# A nanobody against the molybdopterin synthase sulfur carrier subunit

The binder covers a patch of strands and flanking loops on the sulfur carrier subunit of molybdopterin synthase from a Thermanaeromonas species. This surface mixes hydrophobic side chains, such as leucine and phenylalanine, with serine, threonine and charged residues.

Target sequence: MEVKVSTILDLAQFLGTSELTVSVPAKATVMNVLEAVRELTGRDVREKIIAPETGDLKSFIRVFVEGRDVRFLQGLATPVNPGDTVLILPPAAGG

Starting nanobody (VHH): QVQLQESGGGLVQAGGSLRLSCAASGNVRSIKIMGWYRQAPGKEREFVAAILRTGLAVYADSVKGRFTISRDNAKNTVYLQMNSLKPEDTAVYYCASDVSGYWGQGTQVTVSS

In silico complex, binder last:
Amino acid sequence: MEVKVSTILDLAQFLGTSELTVSVPAKATVMNVLEAVRELTGRDVREKIIAPETGDLKSFIRVFVEGRDVRFLQGLATPVNPGDTVLILPPAAGG
Amino acid sequence: QVQLQESGGGLVQAGGSLRLSCAASGNVRSIKIMGWYRQAPGKEREFVAAILRTGLAVYADSVKGRFTISRDNAKNTVYLQMNSLKPEDTAVYYCASDVSGYWGQGTQVTVSS
């Protein structure tokens, strides 16, 4: 199934684009979407947004699935549906 | 290249309202996301609200129900309607887009008690 990934600021620069569409398995989660972004682009957004010591999203990173903040859902295990937009908002650090 | 210009800040009493504007110019057809961040003195810049070209809007928890983001695609302008303002909303507000450039000077919002 296809899912859109949208982002802004430093993450858009890291990916070379602010929007892309990825293919994921049925019953995919946000984590599967992030894996598909790496497979498509060669750029691992997880390095920018996941704290390696906990495996959870870093502080001040916001991830939304169709406008719903995954911190109030199942985090990186939040399910996605066909045609969903996963919006990743980086911290405003930097320039 | 896209240029973003913030305006509409000011001094307002607690409980009051302000409307911020962010006008985009340049290669505006490439803009898919616009939004607002803010920075209070001594704090890190934090997310406030964003809106996609599709009209899907997202908000920080602290402003949900009080702030409304909207966009006028004909004018390439995004608005942040801020109601029920609190002293904690005092900050410099910065506009951002998915075709990002430099952070600008921002627009100061000051909420007095």
């Amino acid at each position: 199934m296809e899912v859109k990934v949208s982002t802004i600021l430093d993450l858009a620069q890291f990916l070379g684009t602010s929007e892309l569409t990825v293919s994921v398995p049925a019953k995919a989660t946000v984590m599967n979407v992030l894996e598909a972004v790496r497979e498509l682009t060669g750029r691992d957004v997880r390095e920018k947004i996941i704290a390696p010591e906990t495996g959870d999203l870093k502080s001040f990173i916001r991830v939304f699935v169709e406008g719903r903040d995954v911190r109030f859902l199942q985090g990186l295990a939040t399910p996605v549906n066909p045609g969903d937009t996963v919006l990743i908002l980086p911290p405003a650090a930097g320039g | 290249q896209v240029q973003l210009q913030e305006s509409g800040g000011g001094l307002v009493q607690a409980g009051g309202s302000l409307r911020l504007s962010c006008a985009a110019s340049g290669n505006v057809r490439s803009i898919k996301i616009m939004g607002w961040y803010r920075q209070a003195p001594g704090k890190e810049r934090e997310f406030v609200a964003a809106i996609l070209r599709t009209g899907l809007a997202v908000y920080a928890d602290s402003v949900k129900g009080r702030f409304t983001i909207s966009r006028d695609n004909a004018k390439n302008t995004v608005y942040l309607q801020m109601n029920s303002l609190k002293p904690e909303d005092t900050a410099v507000y910065y506009c951002a887009s998915d075709v990002s450039g430099y952070w600008g000077q921002g627009t100061q919002v000051t909420v007095s008690s």

Residues are numbered sequentially along each chain, not by an antibody scheme. The target's strands present S6, E19, F64, T85, L87 and L89, among others, and its loops contribute T7, I8, L9, S18, E66, G67, F72 and A92.

Every structure and effect described here comes from a structure prediction model, and no binding has been measured. All mutations are in the binder, and each mutant is built on and compared with the incumbent, the best design up to that point.

## The CDR loops against the target's strands and loops

Mutant 1. What does L52Y, in CDR2, do to the complex?

Result: It is predicted to destabilize it greatly. In the incumbent, L52 only grazes target S6, T85 and L87. With tyrosine, the model cannot place the binder reliably, so the new contacts are unknown. A light contact need not mean spare room, and the rigid ring may be too large for this spot.

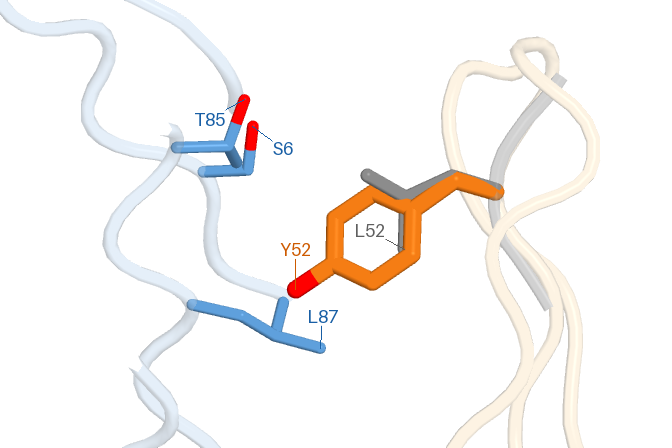
L52Y laid onto the earlier design's pose, with the old side chain in gray, the new one in orange and target S6, T85 and L87 in blue. The close-ups each come from a single predicted structure, whose polar contacts are dashed; the text counts only contacts that most of the models share.

Mutant 2. How does V58L+D98R, spanning CDR2 and CDR3, fare?

Result: The pair brings a large predicted loss. Binder V58 rests against target F64, G67 and L87, while binder D98 hydrogen-bonds to target S18. The mutant has no dependable pose. Leucine could crowd the hydrophobic contact, and a long, positive arginine is a poor substitute for a short hydrogen-bond acceptor, but the two effects cannot be separated.

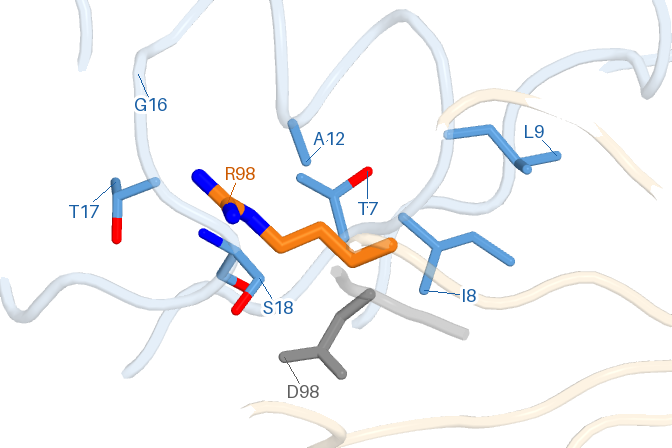
D98R with target T7, I8, L9, S18 and nearby residues.

Mutant 3. What follows from K32N+L52V, in CDR1 and CDR2?

Result: Predicted stability is essentially unchanged, and the incumbent stays. Binder K32 lies against target E19, whereas N32 only brushes target E19 and S6. V52 makes no lasting contact with the target. Both side chains shorten at no evident net cost, which suggests that their contacts contribute little in this design.

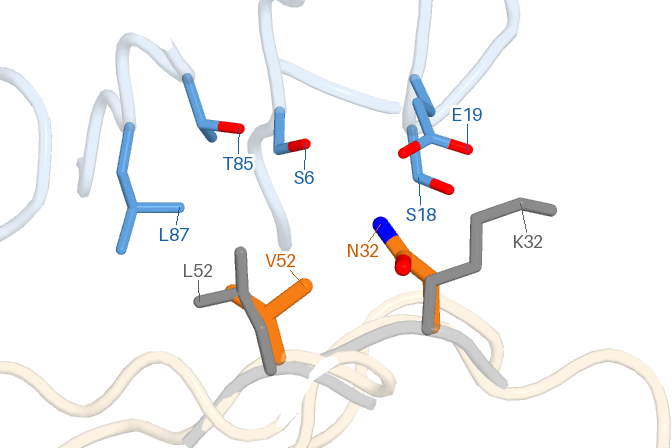
K32N+L52V with target S6, S18, E19, T85 and L87.

Mutant 4. What happens with D98N alone?

Result: This is a predicted loss. The incumbent's D98 both touches and hydrogen-bonds to target S18, and the position of N98 is uncertain. Asparagine has nearly the shape of aspartate but lacks its charge, so the carboxylate itself probably matters, perhaps as the stronger hydrogen-bond acceptor.

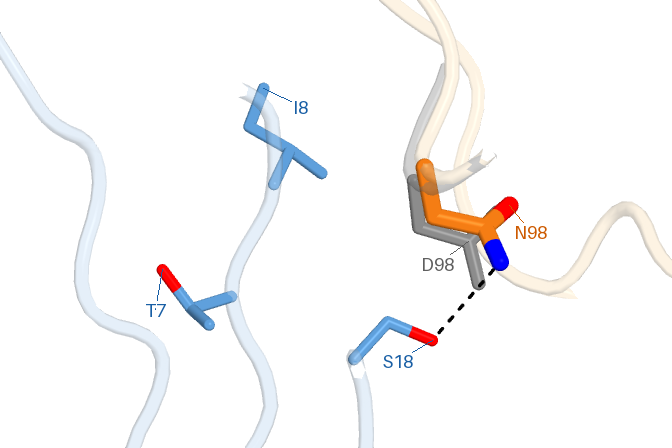
D98N with target T7, I8 and S18.

Mutant 5. How does the complex respond to I33L+L56F, in CDR1 and CDR2?

Result: The model predicts destabilization. Binder I33 sits on target S6, T7 and I8, and binder L56 leans on target E66 and G67. Neither replacement can be located with confidence. Both remain hydrophobic, so shape is a plausible cause: leucine moves the branch point at 33, and phenylalanine adds a flat ring at 56. Either could be responsible.

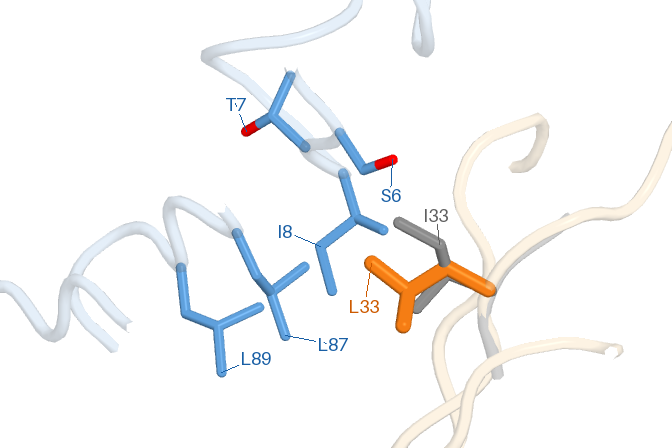
I33L with target S6, T7, I8, L87 and L89.

Mutant 6. What is the effect of V58M on its own?

Result: A large loss is predicted. The binder's valine meets target F64, G67 and L87, a nonpolar patch suited to a compact, branched side chain. Methionine leaves the binding arrangement unresolved. It is also nonpolar, but longer and more flexible, which suggests that hydrophobicity alone does not satisfy this position.

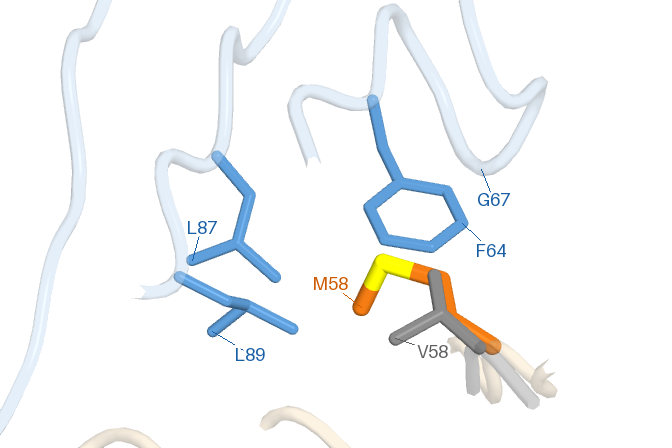
V58M with target F64, G67, L87 and L89.

## CDR1 and CDR3 near target L9 and E19

Mutant 7. Where does K32Y+S100L leave the design?

Result: The combination is predicted to destabilize the complex. Before the change, binder K32 contacts target E19, and S100 in CDR3 skims target L9 and Q13. Afterward there is no trustworthy pose. Removing a positive charge beside a glutamate might hurt, as might added bulk at either site, but neither explanation is isolated.

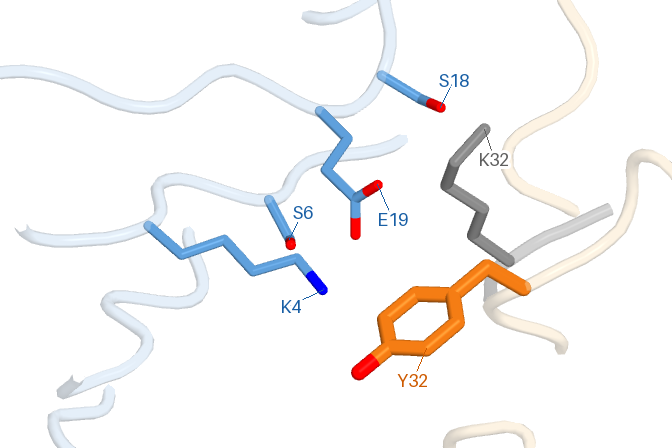
K32Y with target K4, S6, S18 and E19.

Mutant 8. What comes of M34V+A96M, in CDR1 and CDR3?

Result: The pair gives a large predicted gain, and this mutant becomes the incumbent. Binder A96 scarcely reaches target I8 and L9, whereas M96 packs against L9. Position 34 has no steady target contact before or after. Elsewhere, binder Y37 loses its hydrogen bond to the backbone of target P90, and binder F47 loses its packing against target F64.

A longer nonpolar side chain covering a target leucine is a reasonable explanation for the gain. However, V34 could act indirectly through the nanobody's own packing, so the credit belongs to the pair.

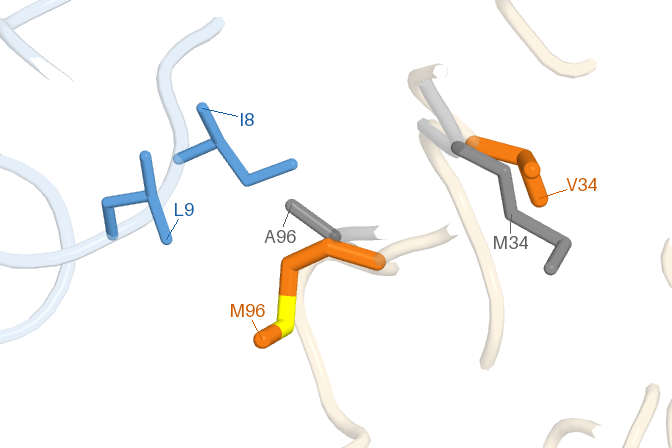
M34V+A96M with target I8 and L9.

## CDR2 and its neighbours

Mutant 9. With M34V+A96M carried forward, what does K32S+L52V do?

Result: It is predicted to destabilize the complex sharply. Binder S32 keeps the contact that lysine makes with target E19 and adds a hydrogen bond to target S18. V52 rests on target L87, as L52 does in this incumbent. Binder R53 gains a salt bridge to target E19, while binder W103 comes away from target A92.

These contacts do not readily explain so large a loss. New polar bonds are evidently no guarantee of a better prediction.

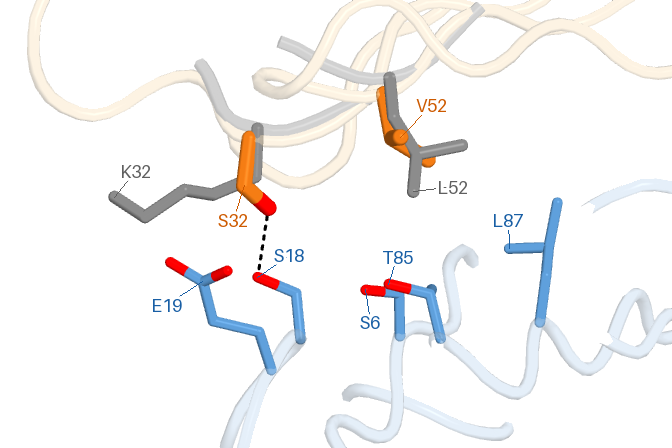
K32S+L52V with target S6, S18, E19, T85 and L87.

Mutant 10. How does A57L, in CDR2, compare with the incumbent?

Result: It is predicted to stabilize the complex and joins M34V+A96M in the new incumbent. A57 has no persistent target contact, and L57 only just reaches target G67. The other changes lie farther away. Binder F47 regains its packing against target F64, and binder D61 no longer sits close to the like-charged target D69. Meanwhile, binder I33 gives up target I8, and binder Y37 gives up target L9.

The benefit may therefore be indirect, with a small shift in the binder's seating that restores aromatic packing and eases repulsion.

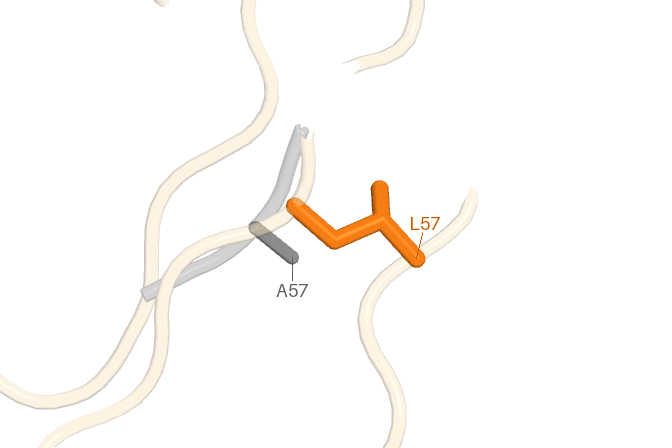
A57L, with no target residue near enough to be drawn.

Mutant 11. What does V58G+Y59F do on this background?

Result: The predicted loss is large. Binder V58 still covers target F64, G67 and L87 in the incumbent, and binder Y59 lightly touches F64. The mutant cannot be positioned reliably. Glycine removes the side chain and loosens the backbone, so the outcome fits a need for valine's shape at 58, although removing the hydroxyl at 59 may also contribute.

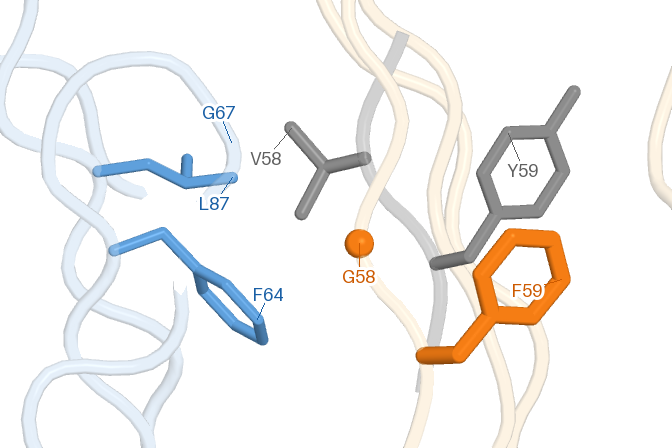
V58G+Y59F with target F64, G67 and L87.

Mutant 12. How does L52W fare?

Result: Strong destabilization is predicted. In this incumbent, L52 makes only glancing contact with target S6, T85 and L87, and tryptophan yields no credible pose. Together with L52Y, this suggests that large aromatic rings fit poorly over this part of the target's strands.

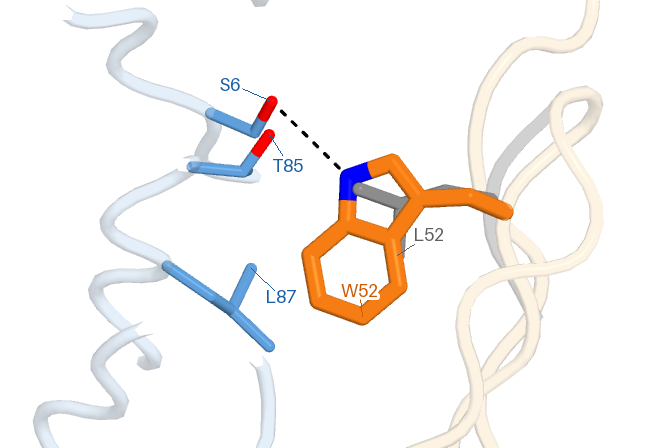
L52W with target S6, T85 and L87.

Mutant 13. What changes with T54N+Y59N, both in CDR2?

Result: The predicted effect is neutral, and neither mutation is kept. Binder T54 grazes target K4, whereas N54 hydrogen-bonds to target T85. Position 59 stays in faint contact with target F64. The new bond may merely repay the cost of taking polar groups out of water, or the two mutations may offset each other.

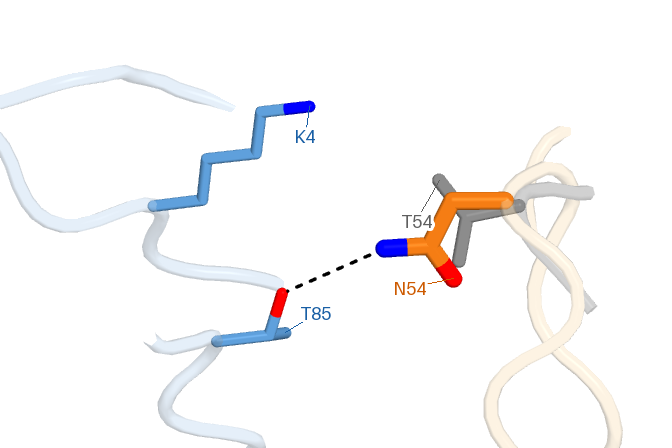
T54N with target K4 and T85.

## Contacts around target S18 and T85

Mutant 14. What is the outcome of K32Q+D98M?

Result: The model predicts a large loss. The incumbent has K32 against target E19 and D98 hydrogen-bonded to target S18, but the mutant's contacts cannot be established. Methionine cannot reproduce the carboxylate's hydrogen bonding, a likely cost given the result for D98N. A contribution from K32Q remains possible.

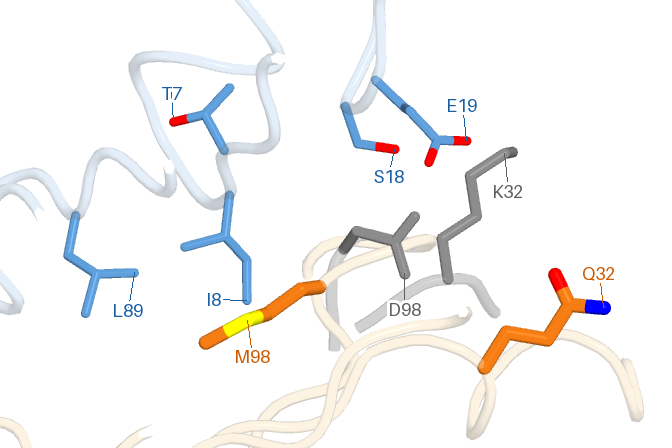
K32Q+D98M laid onto the earlier design's pose, with target T7, I8, S18, E19 and L89.

Mutant 15. How does L56H affect the complex?

Result: It is predicted to destabilize it severely. Binder L56 now lies against target E66 and T85, and with histidine the model finds no convincing placement. Although these target residues are polar, their side chains offer carbon atoms for a leucine to rest on. A flat, more polar ring probably matches that surface less well.

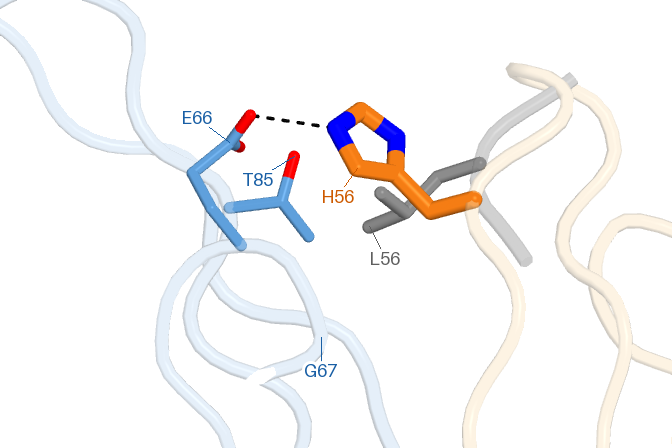
L56H with target E66, G67 and T85.

Mutant 16. What does L52I+S97E, in CDR2 and CDR3, bring?

Result: The outcome is a large predicted loss. Binder L52 brushes target S6, T85 and L87, and binder S97 is in marginal contact with target I8. Where their replacements sit is uncertain. Glutamate may put a charge against a hydrophobic residue, or isoleucine's branching may disturb CDR2, and this mutant cannot distinguish the two.

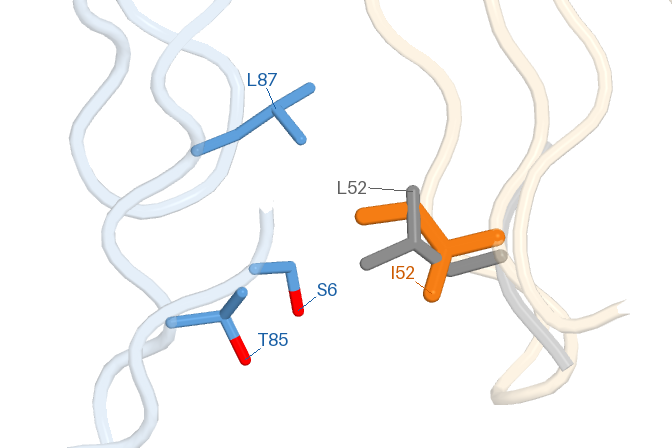
L52I with target S6, T85 and L87.

## The interface as a whole

The best design is mutant 10, which carries M34V+A57L+A96M. It shows a large predicted gain over the starting nanobody, and its interface is modelled with confidence.

Final sequence: QVQLQESGGGLVQAGGSLRLSCAASGNVRSIKIVGWYRQAPGKEREFVAAILRTGLLVYADSVKGRFTISRDNAKNTVYLQMNSLKPEDTAVYYCMSDVSGYWGQGTQVTVSS

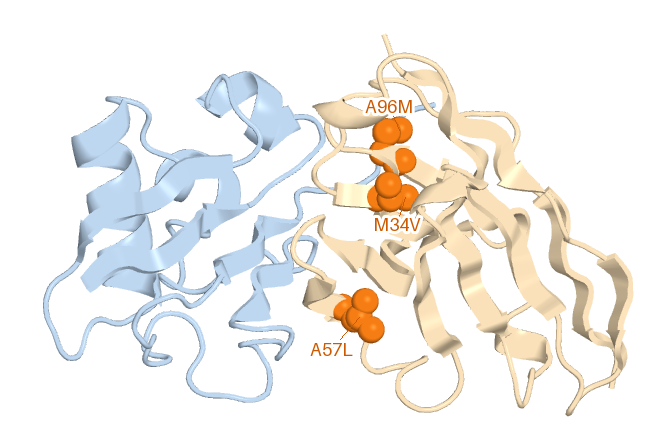
The whole final complex, with the target in pale blue, the binder in pale orange and the side chains that differ from the start as orange spheres.

The predictions favor a binder that covers the target's hydrophobic residues with both framework and CDR side chains. Binder F47 meets target F64 and L89, and binder V58 fits against target F64, G67 and L87. Binder M96 and W103 cover target L9, while binder Y37, R45 and W103 gather around target A92. Binder I33 rests on target S6 and T7, and binder D61 on target F72.

The favored side chains are a compact valine at 58, an aliphatic leucine at 56 and an aspartate at 98 to hydrogen-bond with target S18. A long nonpolar methionine at 96 is favored in combination with valine at 34, and leucine at 57 seems to help indirectly. Lysine at 32 is a reasonable choice beside target E19, although asparagine is tolerated in one pairing.

The predictions argue against large aromatic rings at 52, histidine at 56, lengthening or removing the side chain at 58, and giving up the carboxylate at 98. Across this surface, they favor preserving close nonpolar fit over simply adding bulk or hydrogen bonds.